# Editing a minibinder against a putative hydrolase

The target was a putative hydrolase from Lactobacillaceae, possibly a single domain of the protein. Its site lay mainly along two helical stretches, where hydrophobic side chains mingled with charged and polar ones.

Target sequence: MLYVFDVDGTLSFNGVEIDSEIVNAIKQLAKHNEIIFASARPIRDLIPIVPTFKNHILIGANGALVSKNGHIYSIKPISNCDIQLTKNIIKKYDLNYIIDSNWDYSAKVSALNPIFKQLDPDQLAENVAISSIKKAVKIILLDVNNDLIDKISAFIKQNTSLSVIKHTDENNIDLTAQNINKFSTLRTITDSNYIAFGNDSNDQELLVNAFKSNWVDDGSNKLNRMNLQPDQIVLNSNDEVAKLIQSYTNDDNLK

Starting binder sequence: SDSLFEAFAAAKSEEEVQNLLMDVFDELMDLPSDFSEDELQEYLANMQAQLGENPTFRNYFAKRR

The two are predicted to dock like this:
Amino acid sequence: MLYVFDVDGTLSFNGVEIDSEIVNAIKQLAKHNEIIFASARPIRDLIPIVPTFKNHILIGANGALVSKNGHIYSIKPISNCDIQLTKNIIKKYDLNYIIDSNWDYSAKVSALNPIFKQLDPDQLAENVAISSIKKAVKIILLDVNNDLIDKISAFIKQNTSLSVIKHTDENNIDLTAQNINKFSTLRTITDSNYIAFGNDSNDQELLVNAFKSNWVDDGSNKLNRMNLQPDQIVLNSNDEVAKLIQSYTNDDNLK
Amino acid sequence: SDSLFEAFAAAKSEEEVQNLLMDVFDELMDLPSDFSEDELQEYLANMQAQLGENPTFRNYFAKRR
Repeated sequence: MLYVFDVDGTLSFNGVEIDSEIVNAIKQLAKHNEIIFASARPIRDLIPIVPTFKNHILIGANGALVSKNGHIYSIKPISNCDIQLTKNIIKKYDLNYIIDSNWDYSAKVSALNPIFKQLDPDQLAENVAISSIKKAVKIILLDVNNDLIDKISAFIKQNTSLSVIKHTDENNIDLTAQNINKFSTLRTITDSNYIAFGNDSNDQELLVNAFKSNWVDDGSNKLNRMNLQPDQIVLNSNDEVAKLIQSYTNDDNLK
Repeated sequence: SDSLFEAFAAAKSEEEVQNLLMDVFDELMDLPSDFSEDELQEYLANMQAQLGENPTFRNYFAKRR
């Protein structure tokens, strides 16, 4: 059987690591089953969270990146024209930003911004000059003033082929290629039925199309807002998630 | 700004087209800060409809499909 795991808020509850109980449960499951991880994190930032599983198939950047046998490749990267226009905006307004390539990145991030600690936490890659980065799978515009955020968002929407997500409360604009998600990328890798674990809106397509879906609940109203009906609901605790994974290892009907 | 159509027609490279798009962005920045994103998109779409008859402008956006 194939198992597909989201990571943050599903297996890891501190943004740093997966607890040993869950790691051991997944290692037992992996003895007779295929395991794929699917994350919002680029592969560079995902590997430190799943070091035991770094050689498994990893889907990163919400589907924009895949790691298979240590080879990292992109799914539908941002066009060169759209990269350059975005760079022109960054330069004109001296914006803070992150431009993710397959591994390396270009970034200017304030130490006061919470994302600073999440960017390349193990220092595995190189922060290159913006002029040197030629390929992008994700661009984040950071610390965008309220006077600018609507104008920049509207301009990019009109003049690029990018998916534009405005986070007004965080002063960020997220830019990706359109029509990329964890499920669409999984289907470029395999047609197999799968059992999925997730906890957030970026897991919706993955969970809806699963043979069996498992929701890791944080007590918020997210599940109701998504109008999703998972097959199983588990509390977001190490013990409860580990027990649920162990139950799949012991299930004779899932062969 | 009043000759934007003529500037696009004279553009010879992708870089020149992108520089002219930045001039369009500067005109957007002159709008009141209380415009909604939908109002800004409508403003841009109306302005660019006039540019849509420009061969250089059409070719730039056609390549991005």

Every structure and binding outcome here was a computed prediction, and none was measured.

The binder had 65 residues, so all higher residue numbers belong to the target. In each round, a script edited the best design so far, the incumbent.

## Round 1: L21->Y/Y60->I

Binder L21, in helix 2, rested against target L85, while Y60, in helix 4, grazed C81. In the prediction, L21->Y/Y60->I rendered the binder less sticky toward the target. No reliable bound arrangement emerged. Tyrosine may have been too bulky or polar beside L85, though either edit could have been responsible.

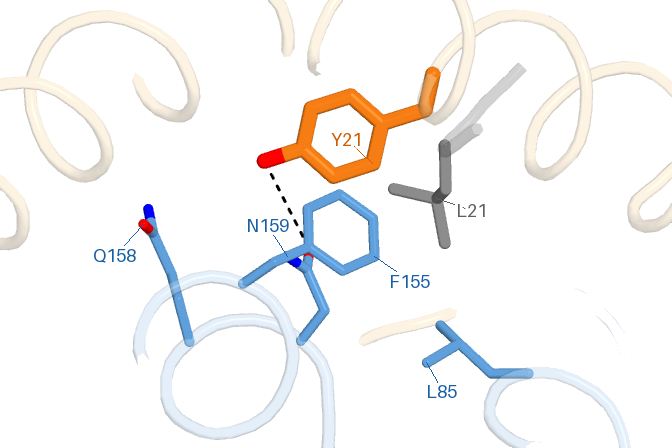
L21->Y is shown with the old side chain gray, the new one orange, and target L85, F155, Q158 and N159 blue. Only one of the repeated predictions is pictured each time, with dashes for its possible hydrogen bonds; the discussion ignores those that don't recur across predictions.

## Round 2: F25->Y/D26->E

In helix 2, F25 nestled against target Y93, I152 and F155, and D26 formed a salt bridge with K92. The F25->Y/D26->E mutant was expected to bind less avidly than the incumbent. Its placement was uncertain, but burying a hydroxyl among hydrophobic side chains could have been costly.

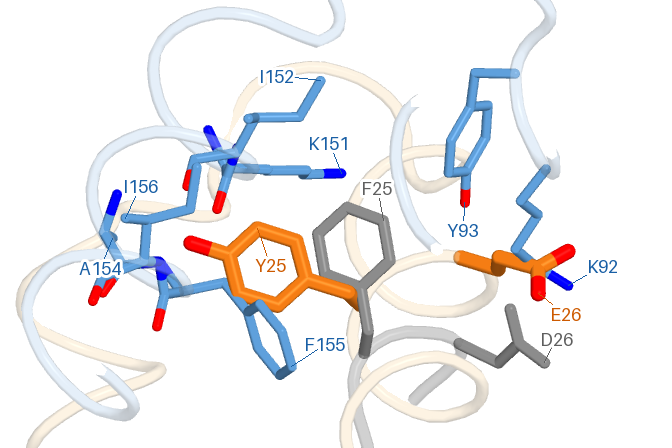
F25->Y/D26->E is overlaid on the incumbent's pose near target K92, Y93, I152 and F155.

## Round 3: M29->K/L31->Q

M29, in helix 2, touched target Y93, L148 and K151. Its backbone hydrogen-bonded to K151, as did that of loop residue L31. The binder with M29->K/L31->Q was a far weaker predicted hit than the incumbent and could not be placed with confidence. Plausibly, the new lysine brought an unwelcome charge into a greasy patch beside the positive K151.

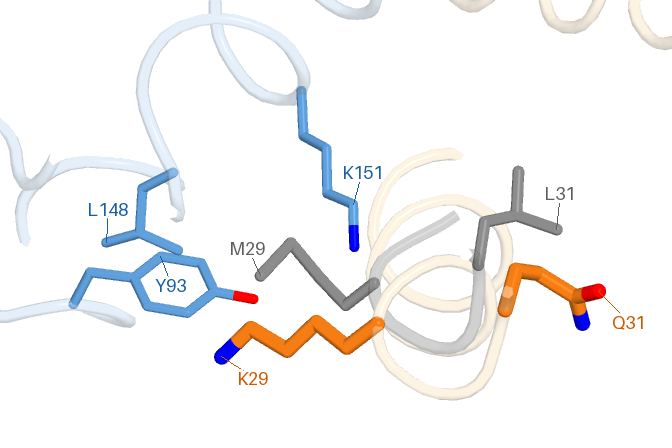
M29->K/L31->Q is overlaid on the incumbent's pose near target Y93, L148 and K151.

## Round 4: E37->A/L44->M

In helix 3, E37 paired with target K157 and K166, hydrogen-bonded to S153 and touched A154, although it sat near the like-charged D150. L44 lay against A154, F155 and Q158. As modelled, E37->A/L44->M made the binder less sticky. No dependable pose resulted, but losing the salt bridges may have outweighed any relief from repulsion.

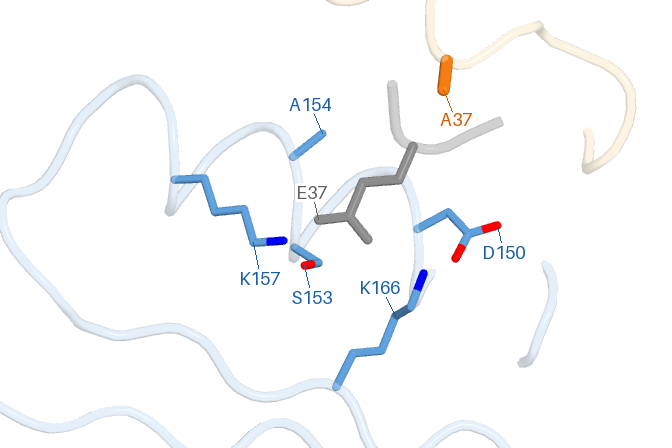
E37->A is overlaid on the incumbent's pose near target D150, K157 and K166.

## Round 5: F25->Y/R64->S

F25 occupied the patch around target F155. R64, in helix 4, formed a salt bridge with D82, touched C81 and T160, and hydrogen-bonded with N159 and S161. The F25->Y/R64->S mutant was predicted to bind far less avidly. Its contacts were unresolved. Serine lacks arginine's reach and charge, which probably compounded any cost of the tyrosine.

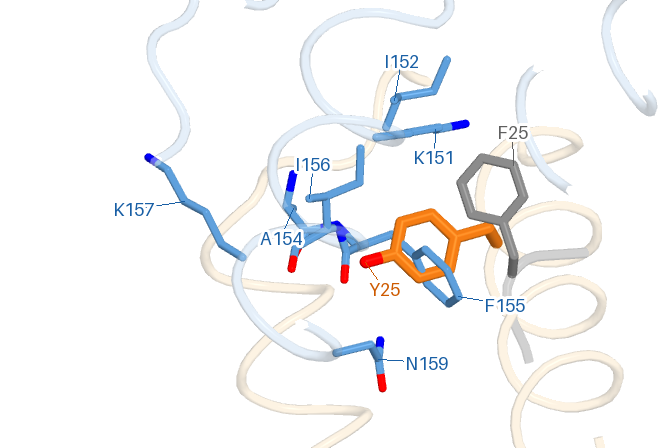
F25->Y is overlaid on the incumbent's pose near target I152 and F155.

## Round 6: L21->F/M22->A

Along helix 2, L21 met target L85, and M22 stretched across N88, I89 and K92. The binder with L21->F/M22->A was computed to be a far weaker hit, with no convincing pose. Alanine may have left a hollow where methionine had been, and the rigid ring may have crowded its neighbours.

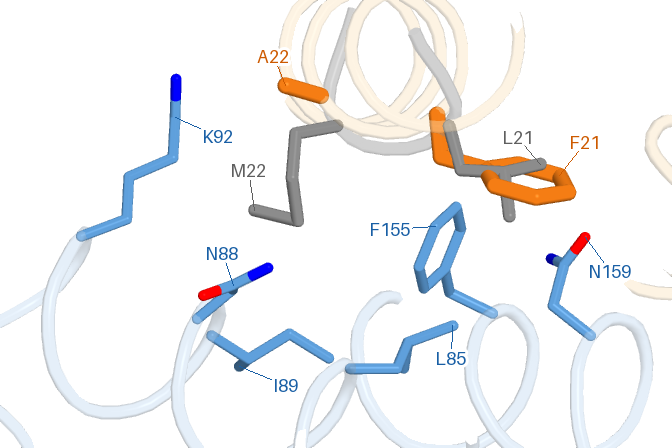
L21->F/M22->A is shown with target L85, N88, I89 and K92.

## Round 7: M29->Q/R64->E

Binder M29 leaned on target Y93, L148 and K151, while R64 paired with D82. M29->Q/R64->E left the binder far less sticky in the prediction. The geometry was uncertain, but glutamate would likely repel D82, and glutamine would be a polar substitute in a hydrophobic contact.

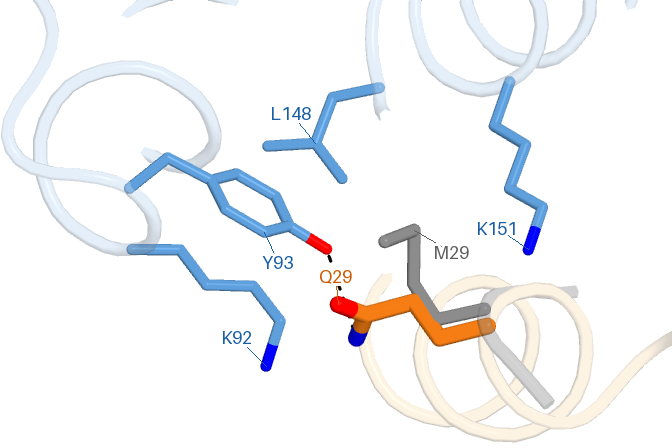
M29->Q is shown with target K92, Y93, L148 and K151.

## Round 8: E37->H/F61->L

Binder E37 reached target K157 and K166, and F61, in helix 4, rested on N159. The E37->H/F61->L mutant was expected to bind far less avidly, and no trustworthy pose emerged. A mostly neutral histidine probably could not replace the salt bridges, though removing the phenylalanine ring may also have mattered.

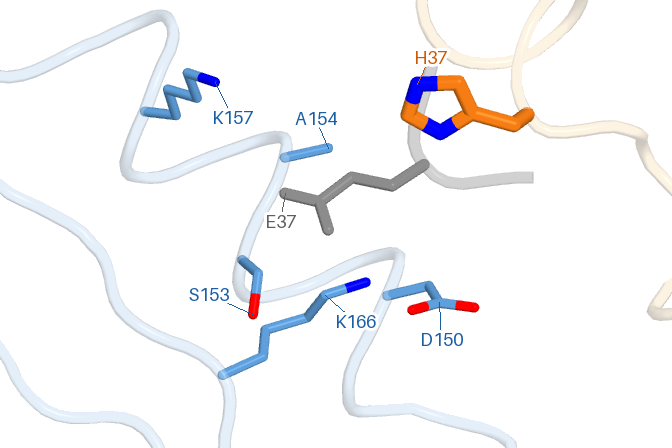
E37->H is shown with target D150, S153, K157 and K166.

## Round 9: L21->Q/L31->Q

Binder L21 touched target L85 through its side chain, whereas L31 held K151 through its backbone. The binder with L21->Q/L31->Q was a weaker predicted hit, so the starting design remained the incumbent. The variant had no reliable placement; perhaps a polar amide made a poor partner for L85.

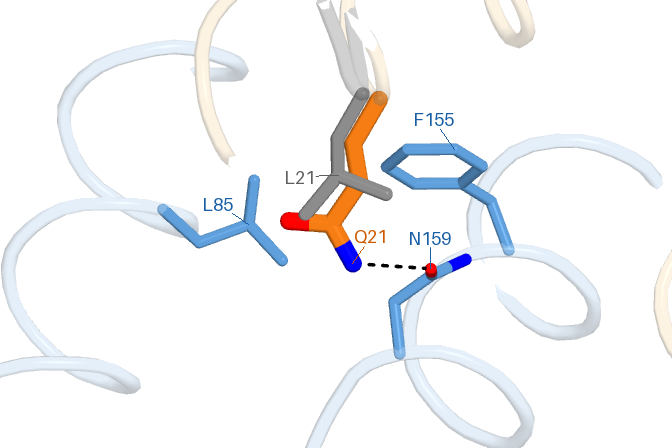
L21->Q is shown with target L85, F155 and N159.

## Round 10: F25->L/L40->I

F25 sat among target Y93, I152 and F155, and L40, in helix 3, lay against D150, K151 and A154. In the prediction, F25->L/L40->I rendered the binder far stickier, and both edits were carried forward.

L25 kept Y93 and F155 but let go of I152, while I40 retained its predecessor's partners. Binder V24 now reached F155, E37 lost S153 and A154, and Q41 eased away from A154. The smaller leucine may have let helix 2 settle more comfortably, although its effect could not be separated from that of isoleucine.

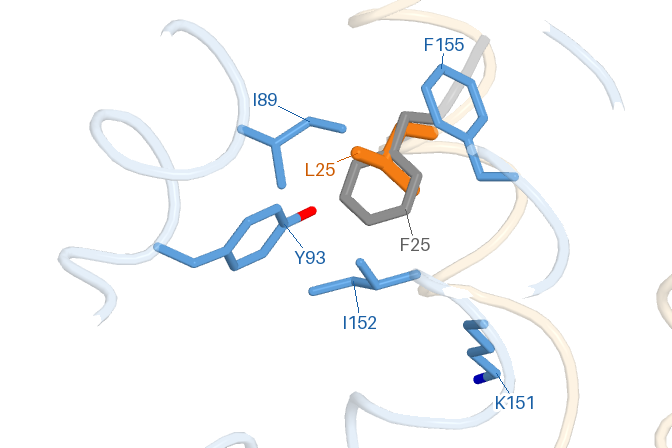
F25->L is shown with target Y93, I152 and F155.

## Round 11: L25->K/P32->M

The incumbent's L25 pressed on target Y93 and F155, and loop residue P32 just brushed K151. The L25->K/P32->M mutant was predicted to bind far less avidly, and its pose became unreliable. Burying a charge against aromatic rings was a likely cost, and losing proline may have loosened the loop.

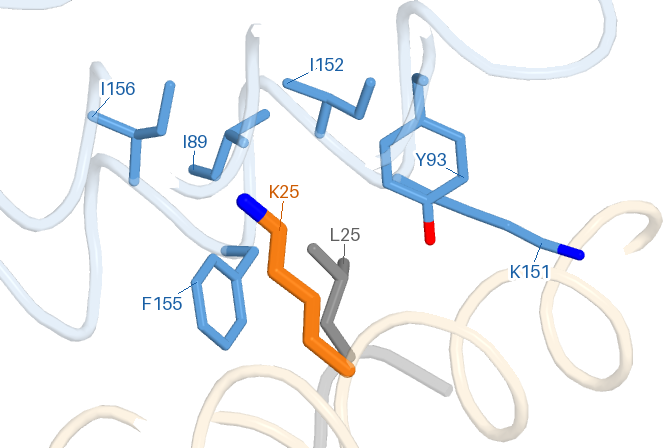
L25->K is overlaid on the incumbent's pose near target Y93, I152 and F155.

## Round 12: Q41->R/L44->I

In helix 3, Q41 skimmed target A154 and K157, while L44 covered A154, F155 and Q158. The binder with Q41->R/L44->I was a comparable predicted hit, and the incumbent stayed.

I44 kept the same partners, and R41 lay against A154, Q158 and the like-charged K157. Binder E37 gained a salt bridge to K157, L28 shifted from K151 to F155, and Q48 lost its hydrogen bond to Q158. Gains and losses may have cancelled.

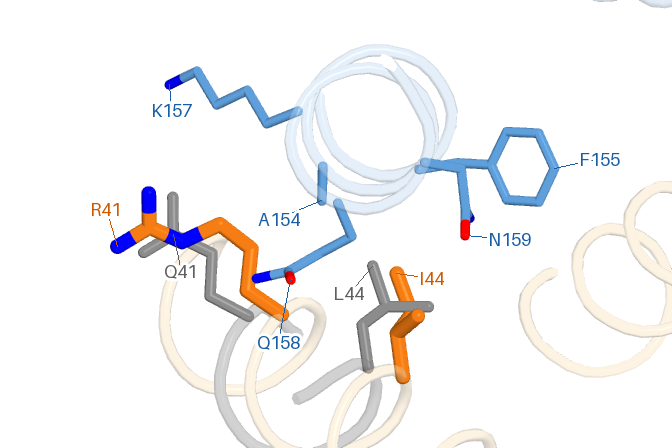
Q41->R/L44->I is shown with target A154, F155, K157 and Q158.

## Round 13: F8->A/D26->E

F8, in helix 1, had no lasting contact with the target, while D26 paired with target K92. As modelled, F8->A/D26->E made the binder stickier, and this variant became the incumbent.

A8 likewise made no steady contact, and E26 kept the salt bridge. Hydrogen bonds from Q18 to N88 and from R64 to S161 disappeared, along with F61's contact with N159. These changes did not explain the gain. Glutamate's longer reach may have helped, or alanine may have altered the binder's internal packing.

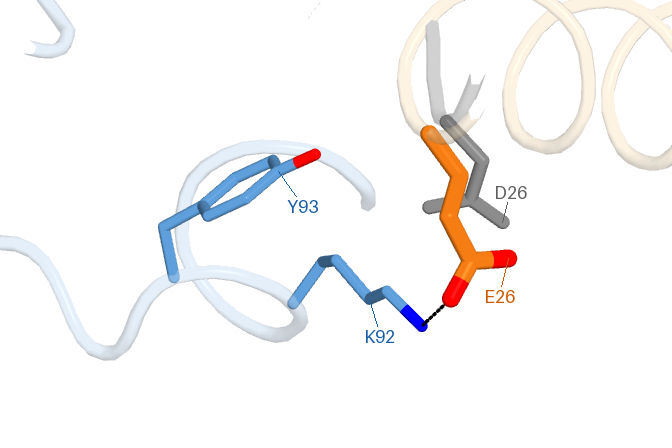
D26->E is shown with target K92 and Y93.

## Round 14: M22->W/M29->Q

Binder M22 lay across target N88, I89 and K92, and M29 across Y93, L148, K151 and I152. The M22->W/M29->Q mutant was expected to bind far less avidly than the incumbent. No clear pose emerged. Tryptophan may have been too large for one methionine's place, and glutamine too polar for the other's.

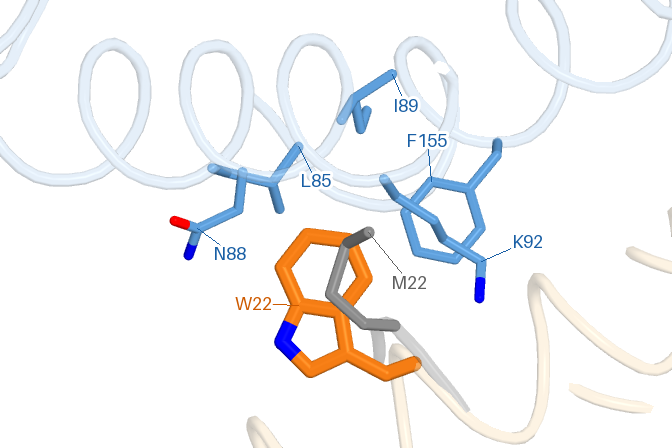
M22->W is shown with target N88, I89 and K92.

## Round 15: E14->R/E26->W

In helix 2, E14 touched target C81, and E26 paired with K92. The binder with E14->R/E26->W was a far weaker predicted hit. R14 still touched C81, but W26 only grazed K92 and Y93. The lost salt bridge was the likelier cause, though the charge reversal at position 14 could have contributed.

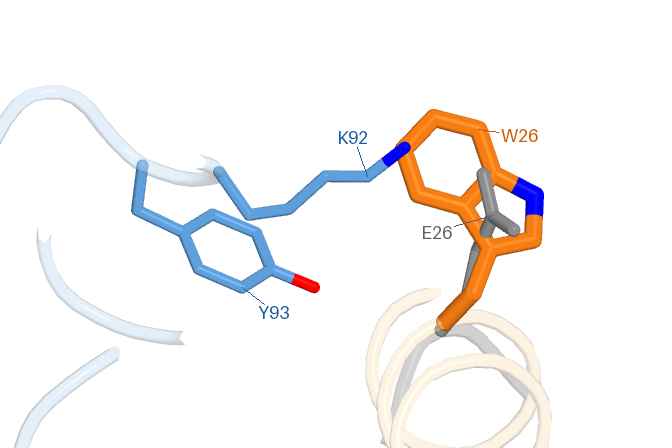
E26->W is shown with target K92 and Y93.

## Round 16: L28->V/Q41->R

L28, in helix 2, rested on target K151 and hydrogen-bonded to it through the backbone. Q41 had no consistent target partner. L28->V/Q41->R left the binder less sticky in the prediction.

V28 still touched K151 but lost the hydrogen bond, and Q48 no longer packed against Q158. R41 reached A154 and K157, Q18 and E37 regained hydrogen bonds, and E26 leaned on K92. Valine, a poorer helix former, may have disturbed the backbone near K151 enough to outweigh those additions.

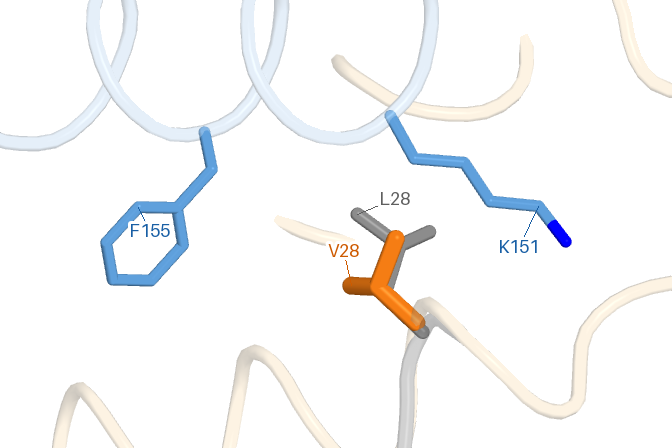
L28->V is shown with target K151 and F155.

## Round 17: L44->I/Q48->R

In helix 3, L44 met target A154, F155 and Q158, while Q48 touched and hydrogen-bonded to Q158. The L44->I/Q48->R mutant was predicted to bind less avidly.

I44 kept its partners, but R48 only hydrogen-bonded to the backbone of Q158. Added contacts from binder Q18, Q41 and F61 did not compensate. Because L44->I had been tolerated alongside Q41->R, suspicion fell on the loss of glutamine's fit against Q158.

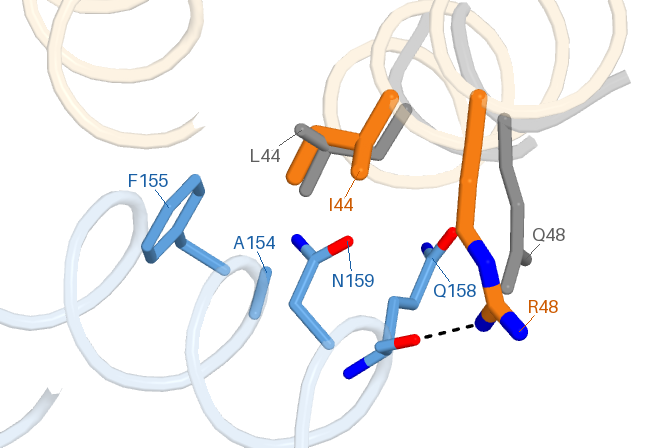
L44->I/Q48->R is shown with target A154, F155, Q158 and N159.

## Round 18: M29->F/F35->D

Binder M29 contacted target Y93, L148, K151 and I152, while loop residue F35 had no stable target contact. The binder with M29->F/F35->D was computed to be a weaker hit.

F29 kept the same partners, D35 found none, and Q18 regained its hydrogen bond to N88, so the contacts offered no explanation. The ring may have fitted less well than flexible methionine, or aspartate may have unsettled the loop.

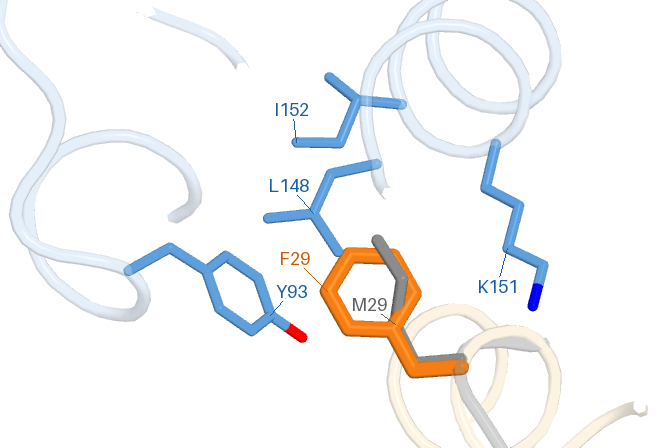
M29->F is shown with target Y93, L148, K151 and I152.

## The final design: F8->A/F25->L/D26->E/L40->I

The best design was the incumbent from round 13, which also carried the edits of round 10. It was predicted to bind far better than the start, with a confidently modelled interface.

Final binder sequence: SDSLFEAAAAAKSEEEVQNLLMDVLEELMDLPSDFSEDEIQEYLANMQAQLGENPTFRNYFAKRR

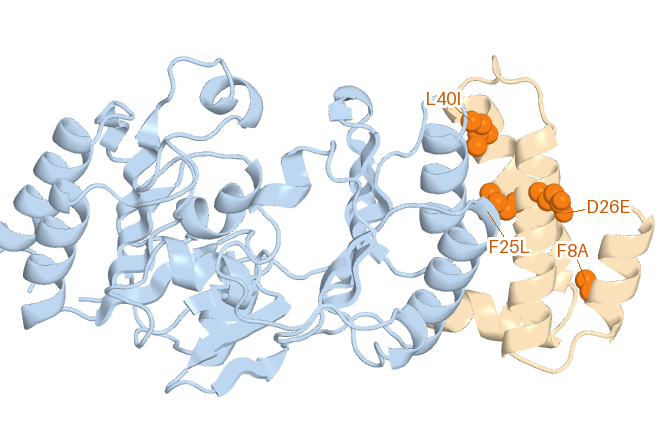
The final complex is shown with the target pale blue, the binder pale orange, and the side chains from F8->A/F25->L/D26->E/L40->I as orange spheres.

## What the predictions favored

Because edits always came in pairs, preferences at single positions remained inferences. At the centre, the predictions favored medium-sized, non-aromatic hydrophobic side chains. Binder L21, L25 and L44 surrounded target F155, M22 covered I89, M29 lay against Y93, L148 and I152, and I40 rested on D150 and K151.

Around that centre, they favored complementary charges: binder E26 for target K92, E37 for K166, and R64 for D82. Hydrogen bonds completed the rim, from binder Q18 to the target backbone at C81 and L85, from Q48 to Q158, and from the backbones of L28 and L31 to K151.

The predictions disfavored variants with charged or polar groups at binder positions 21, 25 or 29, aromatic rings at those positions, or a very small or very large residue at 22. Variants with valine at 28 or arginine at 48 also fell behind, despite gaining contacts elsewhere, as did every variant that removed the charge at 26, 37 or 64.